User: The target is an LSM domain-containing protein from Aeromonas, and the binder is a nanobody of 126 residues. Numbering simply runs along each chain.
Target sequence: MASEHEIRSMIGKRVMLEKKSGAKFFGTLLSFQKERNRVTLGNLTIINKSGGITSTTEKRYFNADSKITPEIA
Starting nanobody: QVQLVESGGGLVQPGGSLRLSCAASGSDFRYADMGWYRQAPGKQRELVAHIDPDGQTVYADSVKGRFTISRDNAKNTVYLQMNSLKPEDTAVYYCNETVEDDDDDDDYGTGSLESWGQGTQVTVSS

A model of the two together, with the target as the first chain:
Amino acid sequence: MASEHEIRSMIGKRVMLEKKSGAKFFGTLLSFQKERNRVTLGNLTIINKSGGITSTTEKRYFNADSKITPEIA
Amino acid sequence: QVQLVESGGGLVQPGGSLRLSCAASGSDFRYADMGWYRQAPGKQRELVAHIDPDGQTVYADSVKGRFTISRDNAKNTVYLQMNSLKPEDTAVYYCNETVEDDDDDDDYGTGSLESWGQGTQVTVSS
């Protein structure tokens, strides 16, 4: 899991967020709110565990303790 | 019910300035992520600027150094100060609000609810 410092260093950049289900969310990290255990991603591309791909412009909240890494490792 | 009303758009010459406002009602504005998006004819809607409840901001590269997003939680209002305007900034500008929803977490994200204003036209032309 990324530290608070690592998450804040990715604000404004493209990230990959992976849920335990294997679903992957590629988006711009717009916000990290530690007290709410929340990150905000926008301009999302979603790859479900079956490999299906969906793109959206919606902003969505995610739990901040999810696996979050730069989109390009 | 959330309502977002944009104002401040208009016609301006290159190099000019405008200040957009977006007044929110019916929402928990203090806890909302706010943003400005724009859409020019024939183009996809794009993020211009984002501000979270703590004042953290993100800007599109094309507007960094020229545009400033800010919020006034006492007035439930978000602003976009646009300086050094260029013809390529011509677009309809939309206010966006994202708040937490009561829904459980799912494969598409934590429960969140987005709302959009009707837009205000900005035209930068000689």
């Amino acid at each position: 899991m990324a530290s608070e410092h690592e998450i804040r260093s990715m604000i404004g950049k493209r990230v990959m967020l992976e849920k335990k289900s294997g679903a992957k969310f590629f988006g711009t990290l717009l916000s990290f709110q530690k007290e709410r255990n929340r990150v905000t991603l926008g301009n999302l591309t979603i790859i479900n565990k079956s490999g299906g791909i969906t793109s959206t412009t919606e902003k969505r909240y995610f739990n901040a303790d999810s696996k979050i890494t730069p989109e390009i490792a | 019910q959330v309502q977002l009303v944009e104002s401040g758009g208009g016609l301006v010459q290159p190099g000019g300035s405008l200040r957009l406002s977006c007044a929110a009602s019916g929402s928990d504005f203090r806890y909302a992520d706010m943003g400005w998006y724009r859409q020019a004819p024939g183009k996809q809607r794009e993020l211009v600027a984002h501000i979270d409840p703590d004042g953290q901001t993100v800007y599109a590269d094309s507007v960094k150094g020229r545009f400033t997003i800010s919020r006034d939680n006492a007035k439930n209002t978000v602003y976009l100060q646009m300086n050094s305007l260029k013809p390529e900034d011509t677009a309809v500008y939309y206010c966006n609000e994202t708040v937490e929803d009561d829904d459980d977490d799912d494969d598409y994200g934590t429960g969140s609810l987005e709302s959009w204003g009707q837009g205000t036209q900005v035209t930068v032309s000689s």
What does the site look like?

Expert: It is a mostly polar, strongly basic patch. Target strands supply Leu30, Ser31, Gln33, Arg38, Thr40, Arg60 and Tyr61, with Arg36 on a helix and Glu58 and Lys59 on a loop. In the starting model, the nanobody's Asp33 (CDR1) and Glu100 (CDR3) form salt bridges with target arginines, while His50 and Val58 (CDR2) pack on Leu30. Everything here, poses and binding effects alike, is computed: plausible, perhaps, but never measured.

User: The first round is serine 112 to asparagine, in CDR3. Ser112 packs on the target's Tyr61. Is predicted binding diminished in this variant?

Expert: Yes, it is predicted to be diminished, so the starting design remains the running best. Asn112 still packs on Tyr61 and its side chain adds a hydrogen bond to the backbone of Lys59. Elsewhere, the binder's Asp33 loses its hydrogen bond to Thr40 and Glu114 loses its packing on Lys59. Perhaps the larger amide disturbs these neighbors, costing more than it brings.

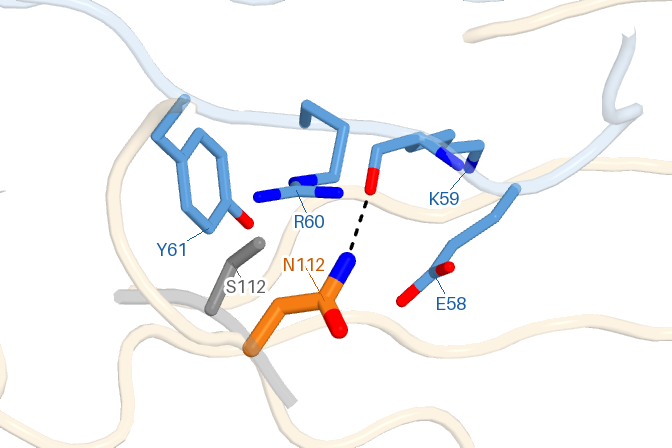
Close-up of serine 112 to asparagine, with the old side chain gray, the new one orange and target residues Glu58, Lys59, Arg60 and Tyr61 blue. Dashes in these pictures mark polar contacts in a single prediction; the text goes by what most predictions agree on, which may be fewer bonds.

User: Next door is glycine 111 to valine. Gly111 makes only slight contact with Tyr61. Does this make the binder stick better, as far as the model can tell?

Expert: No, predicted binding gets worse, and the running best is unchanged. Val111 finds no lasting contact with the target. Ser112 gains a hydrogen bond to the Lys59 backbone, but Tyr31 no longer packs on Arg36, Asp33 loses Thr40, and Glu114 stops packing on Lys59. A likely reason is that the added bulk shifts the loop without earning a contact of its own.

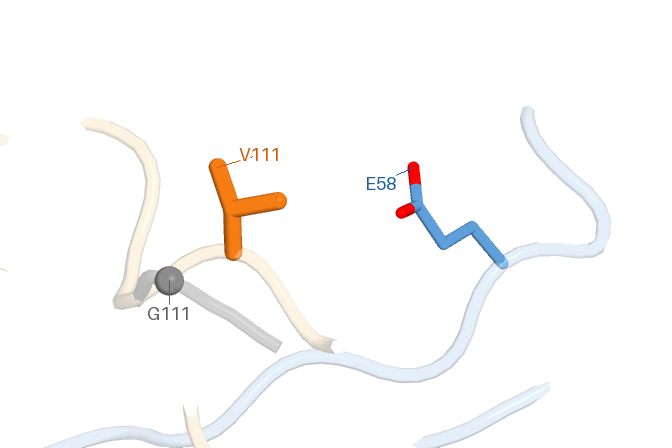
Close-up of glycine 111 to valine, the old binder laid onto the new pose, with target residue Glu58 drawn.

User: Suppose I introduce glutamine 56 to glycine in CDR2, where Gln56 packs on the target's Ile11. What happens to predicted binding?

Expert: It decreases, and the replacement is not kept. Gly56 has no side chain to cover Ile11, and that contact disappears. Asp52 also loses its hydrogen bond to Ser31, while Asp107 picks up a salt bridge with the target's Lys49. The lost packing at the edge of the site probably matters, though the new salt bridge makes the balance hard to read.

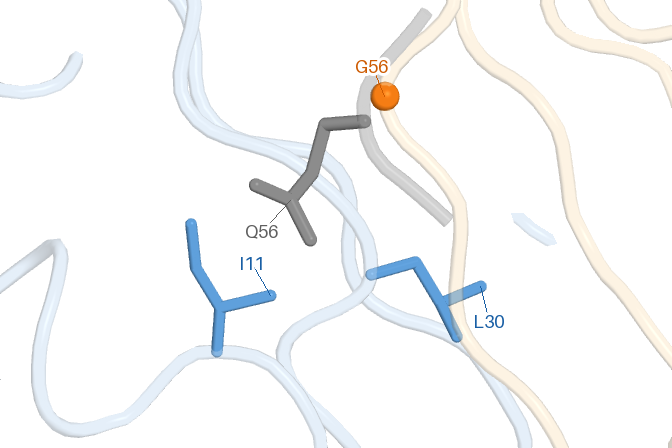
Close-up of glutamine 56 to glycine, with target residues Ile11 and Leu30 drawn.

User: Back to position 112, this time serine to aspartate. The running best still has Ser112 against Tyr61. Is binding predicted to be lost?

Expert: Yes, it is predicted to decline steeply, and Ser112 stays. Asp112 has no stable contact with the target, and the only gain is a hydrogen bond from the binder's Asp33 to the target's Gln33. The negative charge may be unwelcome near Glu58, but Lys59 and Arg60 are close too, so the contacts do not fully account for so large a drop.

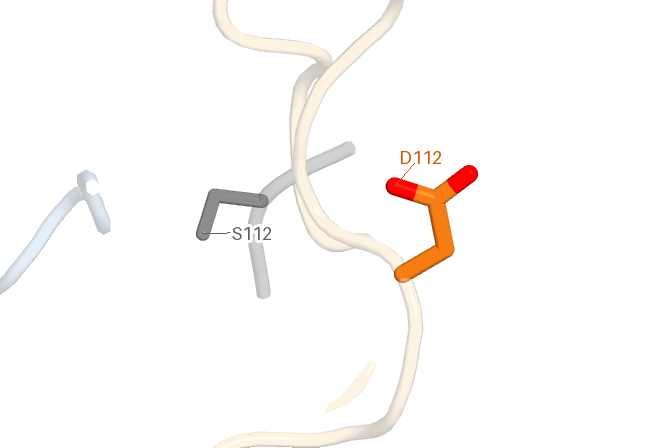
Close-up of serine 112 to aspartate, the old binder laid onto the new pose, with no target residue close enough to be drawn.

User: Now proline 53 to tyrosine, in CDR2. Pro53 packs on the target's Gln33. Is predicted binding diminished?

Expert: Yes, by a wide margin, so the running best stands. Tyr53 itself looks busy: it packs on Gln33 and Arg36 and hydrogen-bonds to Arg36. Tyr37 and Thr98 gain hydrogen bonds to Lys59, and the backbone of Gly109 gains one to Arg60. Against that, Tyr31 loses its packing on Arg36, and Asp33 loses hydrogen bonds to Thr40 and Tyr61. The bulky ring may displace these neighbors from their places.

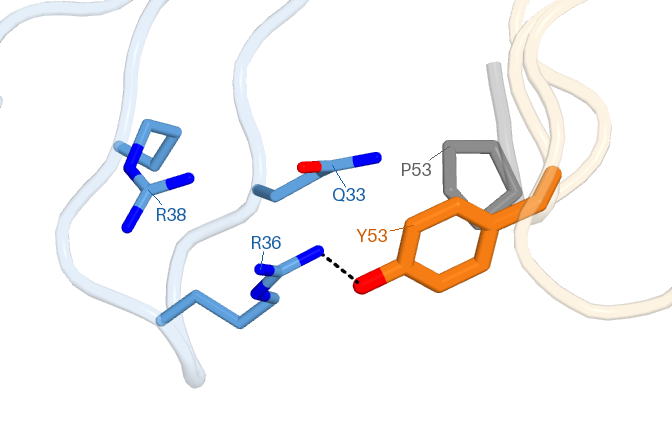
Close-up of proline 53 to tyrosine, with target residues Gln33, Arg36 and Arg38 drawn.

User: What about histidine 50 to valine, also in CDR2? His50 packs on Leu30 and Lys59. Does the model expect tighter binding?

Expert: No, it expects much weaker binding, and His50 is retained. The prediction does not settle on a trustworthy pose, so there are no new contacts to interpret. Valine could still offer Leu30 a greasy surface, but it lacks histidine's ring and its polar nitrogens, which may be what suits a spot shared by leucine and lysine.

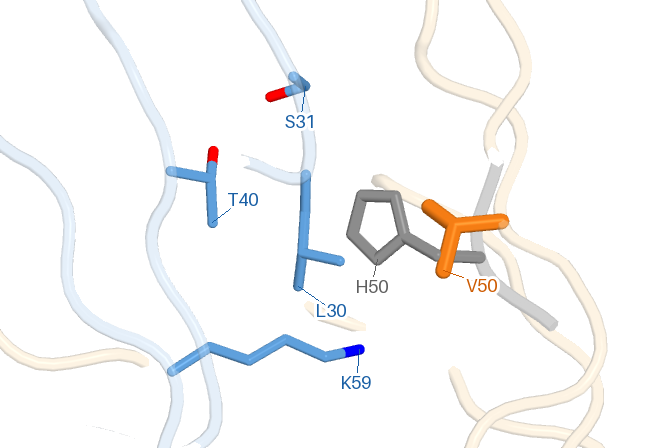
Close-up of histidine 50 to valine, with target residues Leu30, Ser31, Thr40 and Lys59 drawn.

User: Position 112 again: serine to threonine, starting from the same Ser112 packing on Tyr61. What happens to predicted binding?

Expert: It increases, and this design becomes the running best. Thr112 packs on Lys59, Arg60 and Tyr61, and its side chain hydrogen-bonds to the Lys59 backbone. Tyr37 and Thr98 gain hydrogen bonds to Lys59, and Tyr108 packs on Phe25. There are losses too: Asp33 gives up its salt bridge with Arg38, and both Asp33 and Thr98 stop packing on Tyr61. Threonine's extra methyl group probably helps through added packing; asparagine made the same backbone hydrogen bond without a predicted benefit.

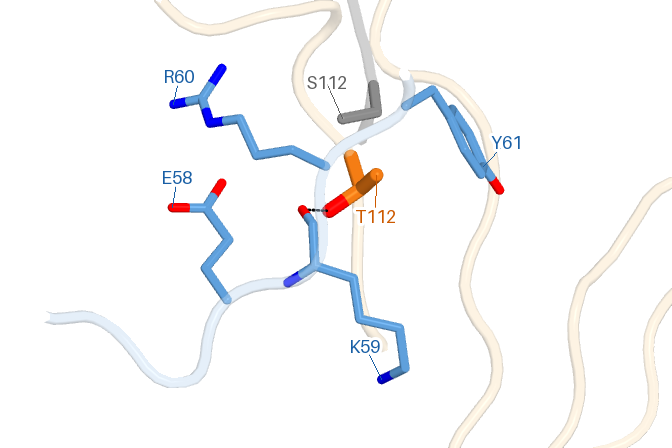
Close-up of serine 112 to threonine, with target residues Glu58, Lys59, Arg60 and Tyr61 drawn.

User: With Thr112 in place, take glycine 109 to lysine in CDR3. Gly109 lightly touches Arg60, Tyr61 and Phe62. Is binding predicted to be lost?

Expert: Yes, it is predicted to decline, so Gly109 stays. Lys109 only grazes Lys19 and Asn63. Asp33 regains its salt bridge with Arg38 and its packing on Tyr61, and the Tyr31 backbone hydrogen-bonds to Arg38. Meanwhile Tyr37 loses its hydrogen bond to Lys59, Thr98 its packing there, and the Asp106 backbone its hydrogen bond to Lys19. Adding positive charge to a basic surface is a plausible cause.

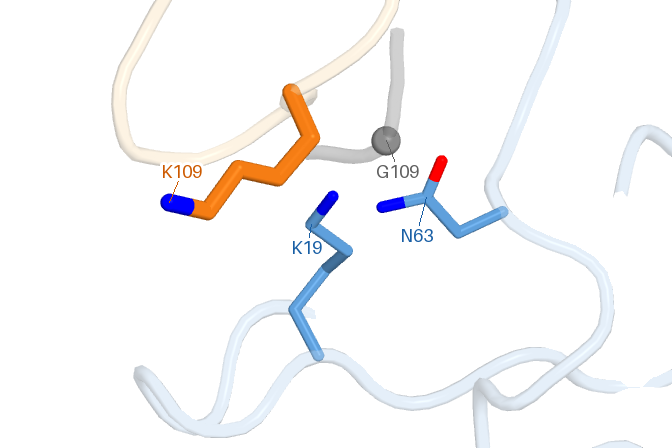
Close-up of glycine 109 to lysine, the old binder laid onto the new pose, with target residues Lys19 and Asn63 drawn.

User: In CDR1, consider tyrosine 31 to glutamate. In the running best, Tyr31 makes only light contact with Arg36. Is predicted binding diminished?

Expert: No, it is essentially undiminished, but with no gain the replacement is not carried forward. Glu31 forms a salt bridge with Arg36, a sensible pairing of opposite charges. Its benefit may be offset by the cost of stripping water from both charged groups.

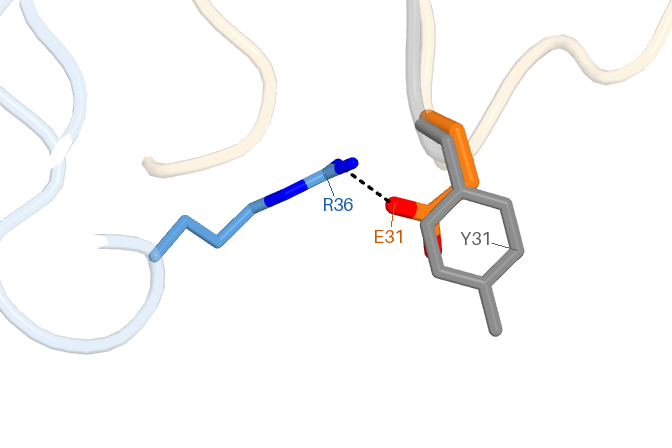
Close-up of tyrosine 31 to glutamate, with target residue Arg36 drawn.

User: Now glycine 111 to histidine. Gly111 brushes Arg60 and Tyr61. Does this make the binder stick better in the prediction?

Expert: No, predicted binding stays roughly where it was, and Gly111 is kept. His111 hydrogen-bonds to Glu58, but two backbone hydrogen bonds vanish: Thr98 to Tyr61 and Asp106 to Lys19. The gain and the losses may simply cancel.

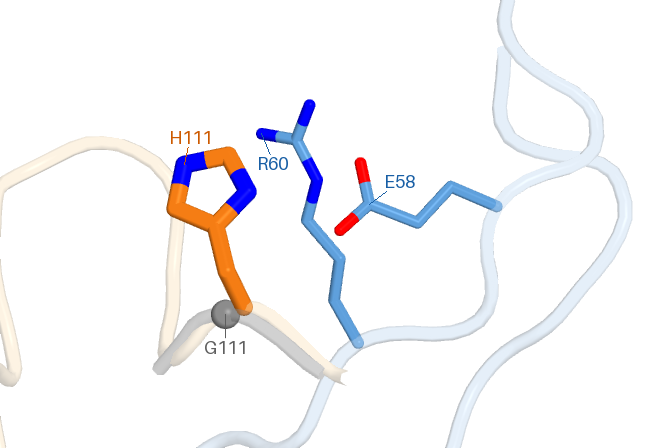
Close-up of glycine 111 to histidine, with target residues Glu58 and Arg60 drawn.

User: Suppose I introduce threonine 112 to lysine. Thr112 now packs on Lys59, Arg60 and Tyr61 and hydrogen-bonds to the Lys59 backbone. What does the model expect?

Expert: Weaker binding, so Thr112 stays. Lys112 gains a salt bridge with Glu58 and keeps both the backbone hydrogen bond and the packing on Tyr61, but no longer packs on Lys59 or Arg60. Asp33 and Leu47 gain contacts, while Tyr37 loses Lys59, Asp106 loses Lys19 and Tyr108 loses Phe25. Repulsion from nearby Lys59 and Arg60 may outweigh the attraction to Glu58.

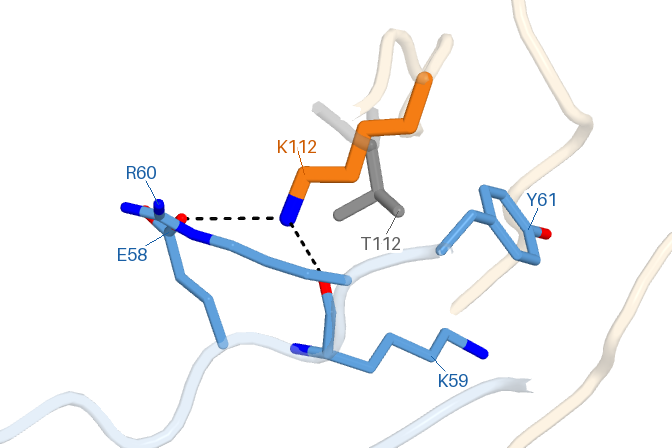
Close-up of threonine 112 to lysine, with target residues Glu58, Lys59, Arg60 and Tyr61 drawn.

User: And proline 53 to lysine? Pro53 still packs on Gln33. Is binding predicted to be lost?

Expert: Yes, it is predicted to fall sharply, and Pro53 remains. The model gives no dependable pose, so the new contacts cannot be read. A positive charge near Arg36 is a reasonable suspect.

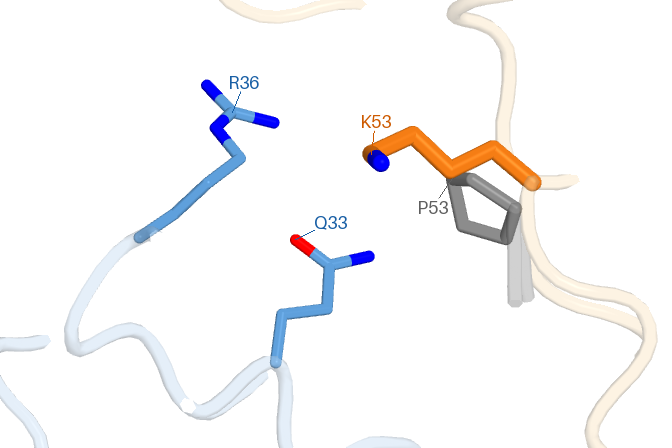
Close-up of proline 53 to lysine, with target residues Gln33 and Arg36 drawn.

User: Next, glutamate 114 to asparagine, late in CDR3. Glu114 forms a salt bridge with Lys59, packs on it and hydrogen-bonds to its backbone. Is predicted binding diminished?

Expert: No, it is enhanced, and this replacement joins Thr112 in the running best. Asn114 gives up the salt bridge but keeps the hydrogen bond to the Lys59 backbone and packs on Glu58. Asp33 recovers its salt bridge with Arg38 and its packing on Tyr61, and its backbone hydrogen-bonds to Lys59. Tyr37, Asp106 and Asp107 each lose a hydrogen bond. Removing a negative charge beside Glu58 probably helps.

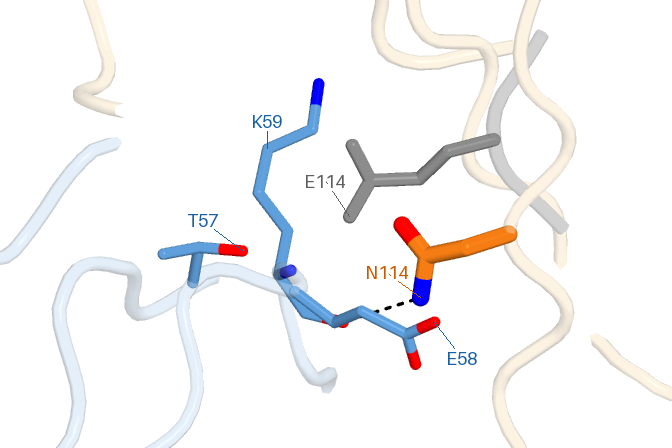
Close-up of glutamate 114 to asparagine, with target residues Thr57, Glu58 and Lys59 drawn.

User: On that design, does tyrosine 31 to phenylalanine improve predicted binding? Tyr31 packs on Arg36.

Expert: No, it leaves it about level, so Tyr31 stays. Phe31 packs on Arg36 just as tyrosine does. The hydroxyl seems to contribute little, which fits its lack of any side-chain hydrogen bond to the target here.

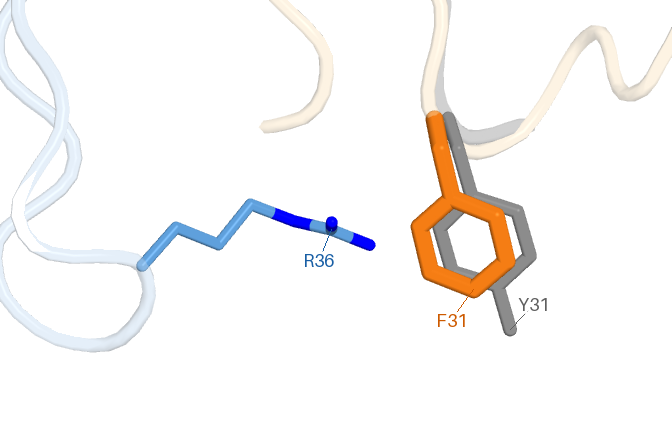
Close-up of tyrosine 31 to phenylalanine, with target residue Arg36 drawn.

User: What if aspartate 33 becomes lysine? Asp33 has a salt bridge with Arg38, hydrogen bonds to Lys59 (through its backbone) and Tyr61, and packing on Tyr61.

Expert: Predicted binding drops dramatically, and Asp33 is kept. No credible pose emerges. The likely reason is charge reversal: an attraction to Arg38 becomes a repulsion, with Lys59 also close by.

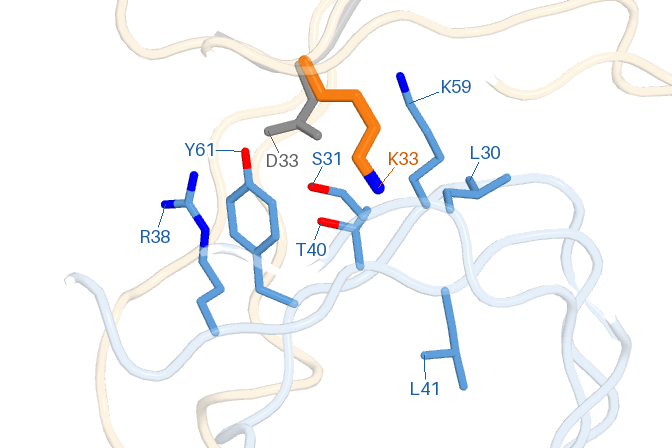
Close-up of aspartate 33 to lysine, the variant laid onto the earlier design's pose, with target residues Leu30, Ser31, Arg38, Thr40, Leu41, Lys59 and Tyr61 drawn.

User: And aspartate 52 to serine, in CDR2? Asp52 packs on the target's Ser31 and hydrogen-bonds to it. Is binding predicted to be lost?

Expert: No, it is broadly preserved, though with no improvement Asp52 stays. Ser52 makes only faint contact with Ser31 and Gln33. Asp33 picks up a hydrogen bond to Ser31, while Thr112 loses its packing on Tyr61. The new hydrogen bond may make up for the one lost.

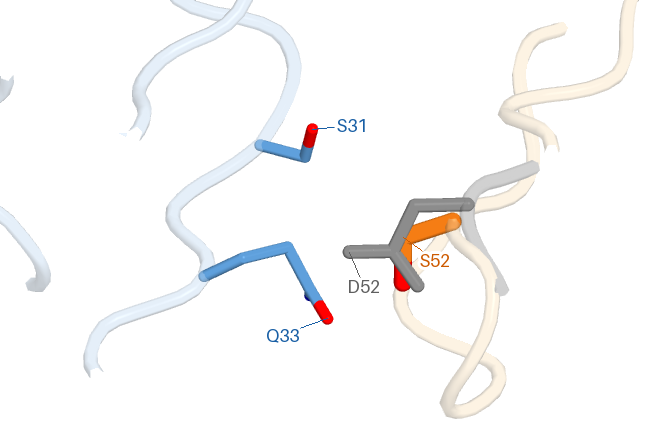
Close-up of aspartate 52 to serine, with target residues Ser31 and Gln33 drawn.

User: Then glycine 35 to methionine, in CDR1. Gly35 barely reaches Lys59. Is predicted binding diminished?

Expert: Yes, severely, and Gly35 stays. Met35 packs on Lys59, and Thr98 gains a hydrogen bond to Tyr61, so the listed contacts do not explain the fall. A long side chain may simply not fit where glycine sat.

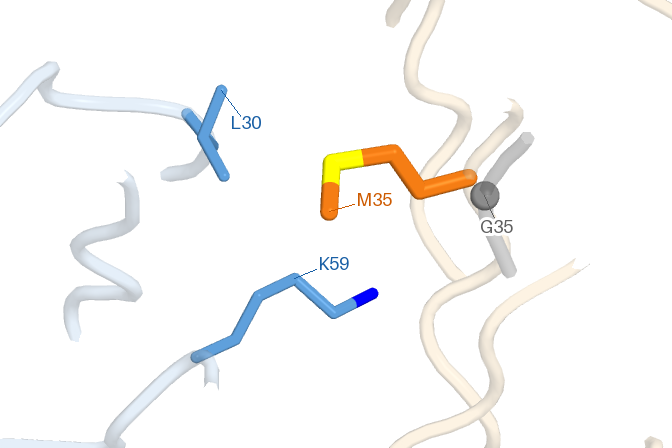
Close-up of glycine 35 to methionine, with target residues Leu30 and Lys59 drawn.

User: So which design is best overall?

Expert: The one carrying threonine at 112 and asparagine at 114. It is predicted to bind far better than the starting nanobody, with a confidently modelled interface.
Final nanobody: QVQLVESGGGLVQPGGSLRLSCAASGSDFRYADMGWYRQAPGKQRELVAHIDPDGQTVYADSVKGRFTISRDNAKNTVYLQMNSLKPEDTAVYYCNETVEDDDDDDDYGTGTLNSWGQGTQVTVSS

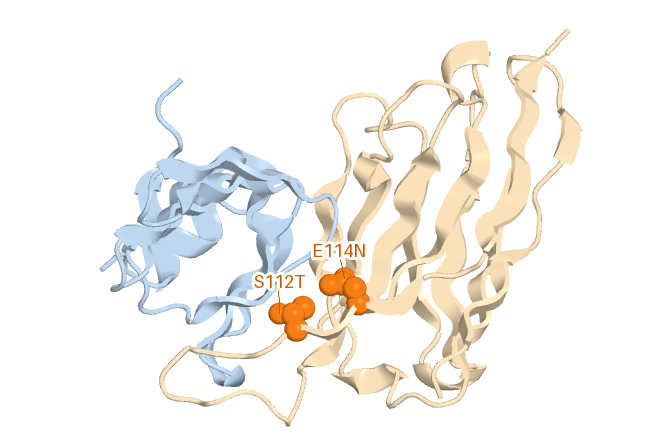
The whole final complex, target pale blue and binder pale orange, with the side chains that differ from the start as orange spheres.

User: What does this target want from a binder?

Expert: The predictions favor acidic side chains facing the arginines: Asp33 on Arg38, and Glu100 on Arg36 and Arg38, although only Asp33 is tested, and only by lysine. Position 112 favors a small, neutral side chain that both packs and hydrogen-bonds: threonine is predicted to beat serine, while asparagine, aspartate and lysine all fall short. At 114, neutral asparagine is preferred to glutamate beside Glu58.

In CDR2, it pays to keep His50 over Leu30 and Lys59, compact Pro53 against Gln33, and Gln56 over Ile11; each replacement tried there is predicted to hurt. Positions 31 and 52 are more forgiving, since glutamate or phenylalanine at 31 and serine at 52 change little.

What to avoid is added positive charge near the basic patch, with lysine predicted to hurt at 33, 53, 109 and 112, and bulk in place of glycine at 35. Position 111 is less clear, as valine is predicted to hurt but histidine is tolerated. New contacts alone are a poor guide: Tyr53 and Met35 both gain them, yet both are predicted to bind far worse.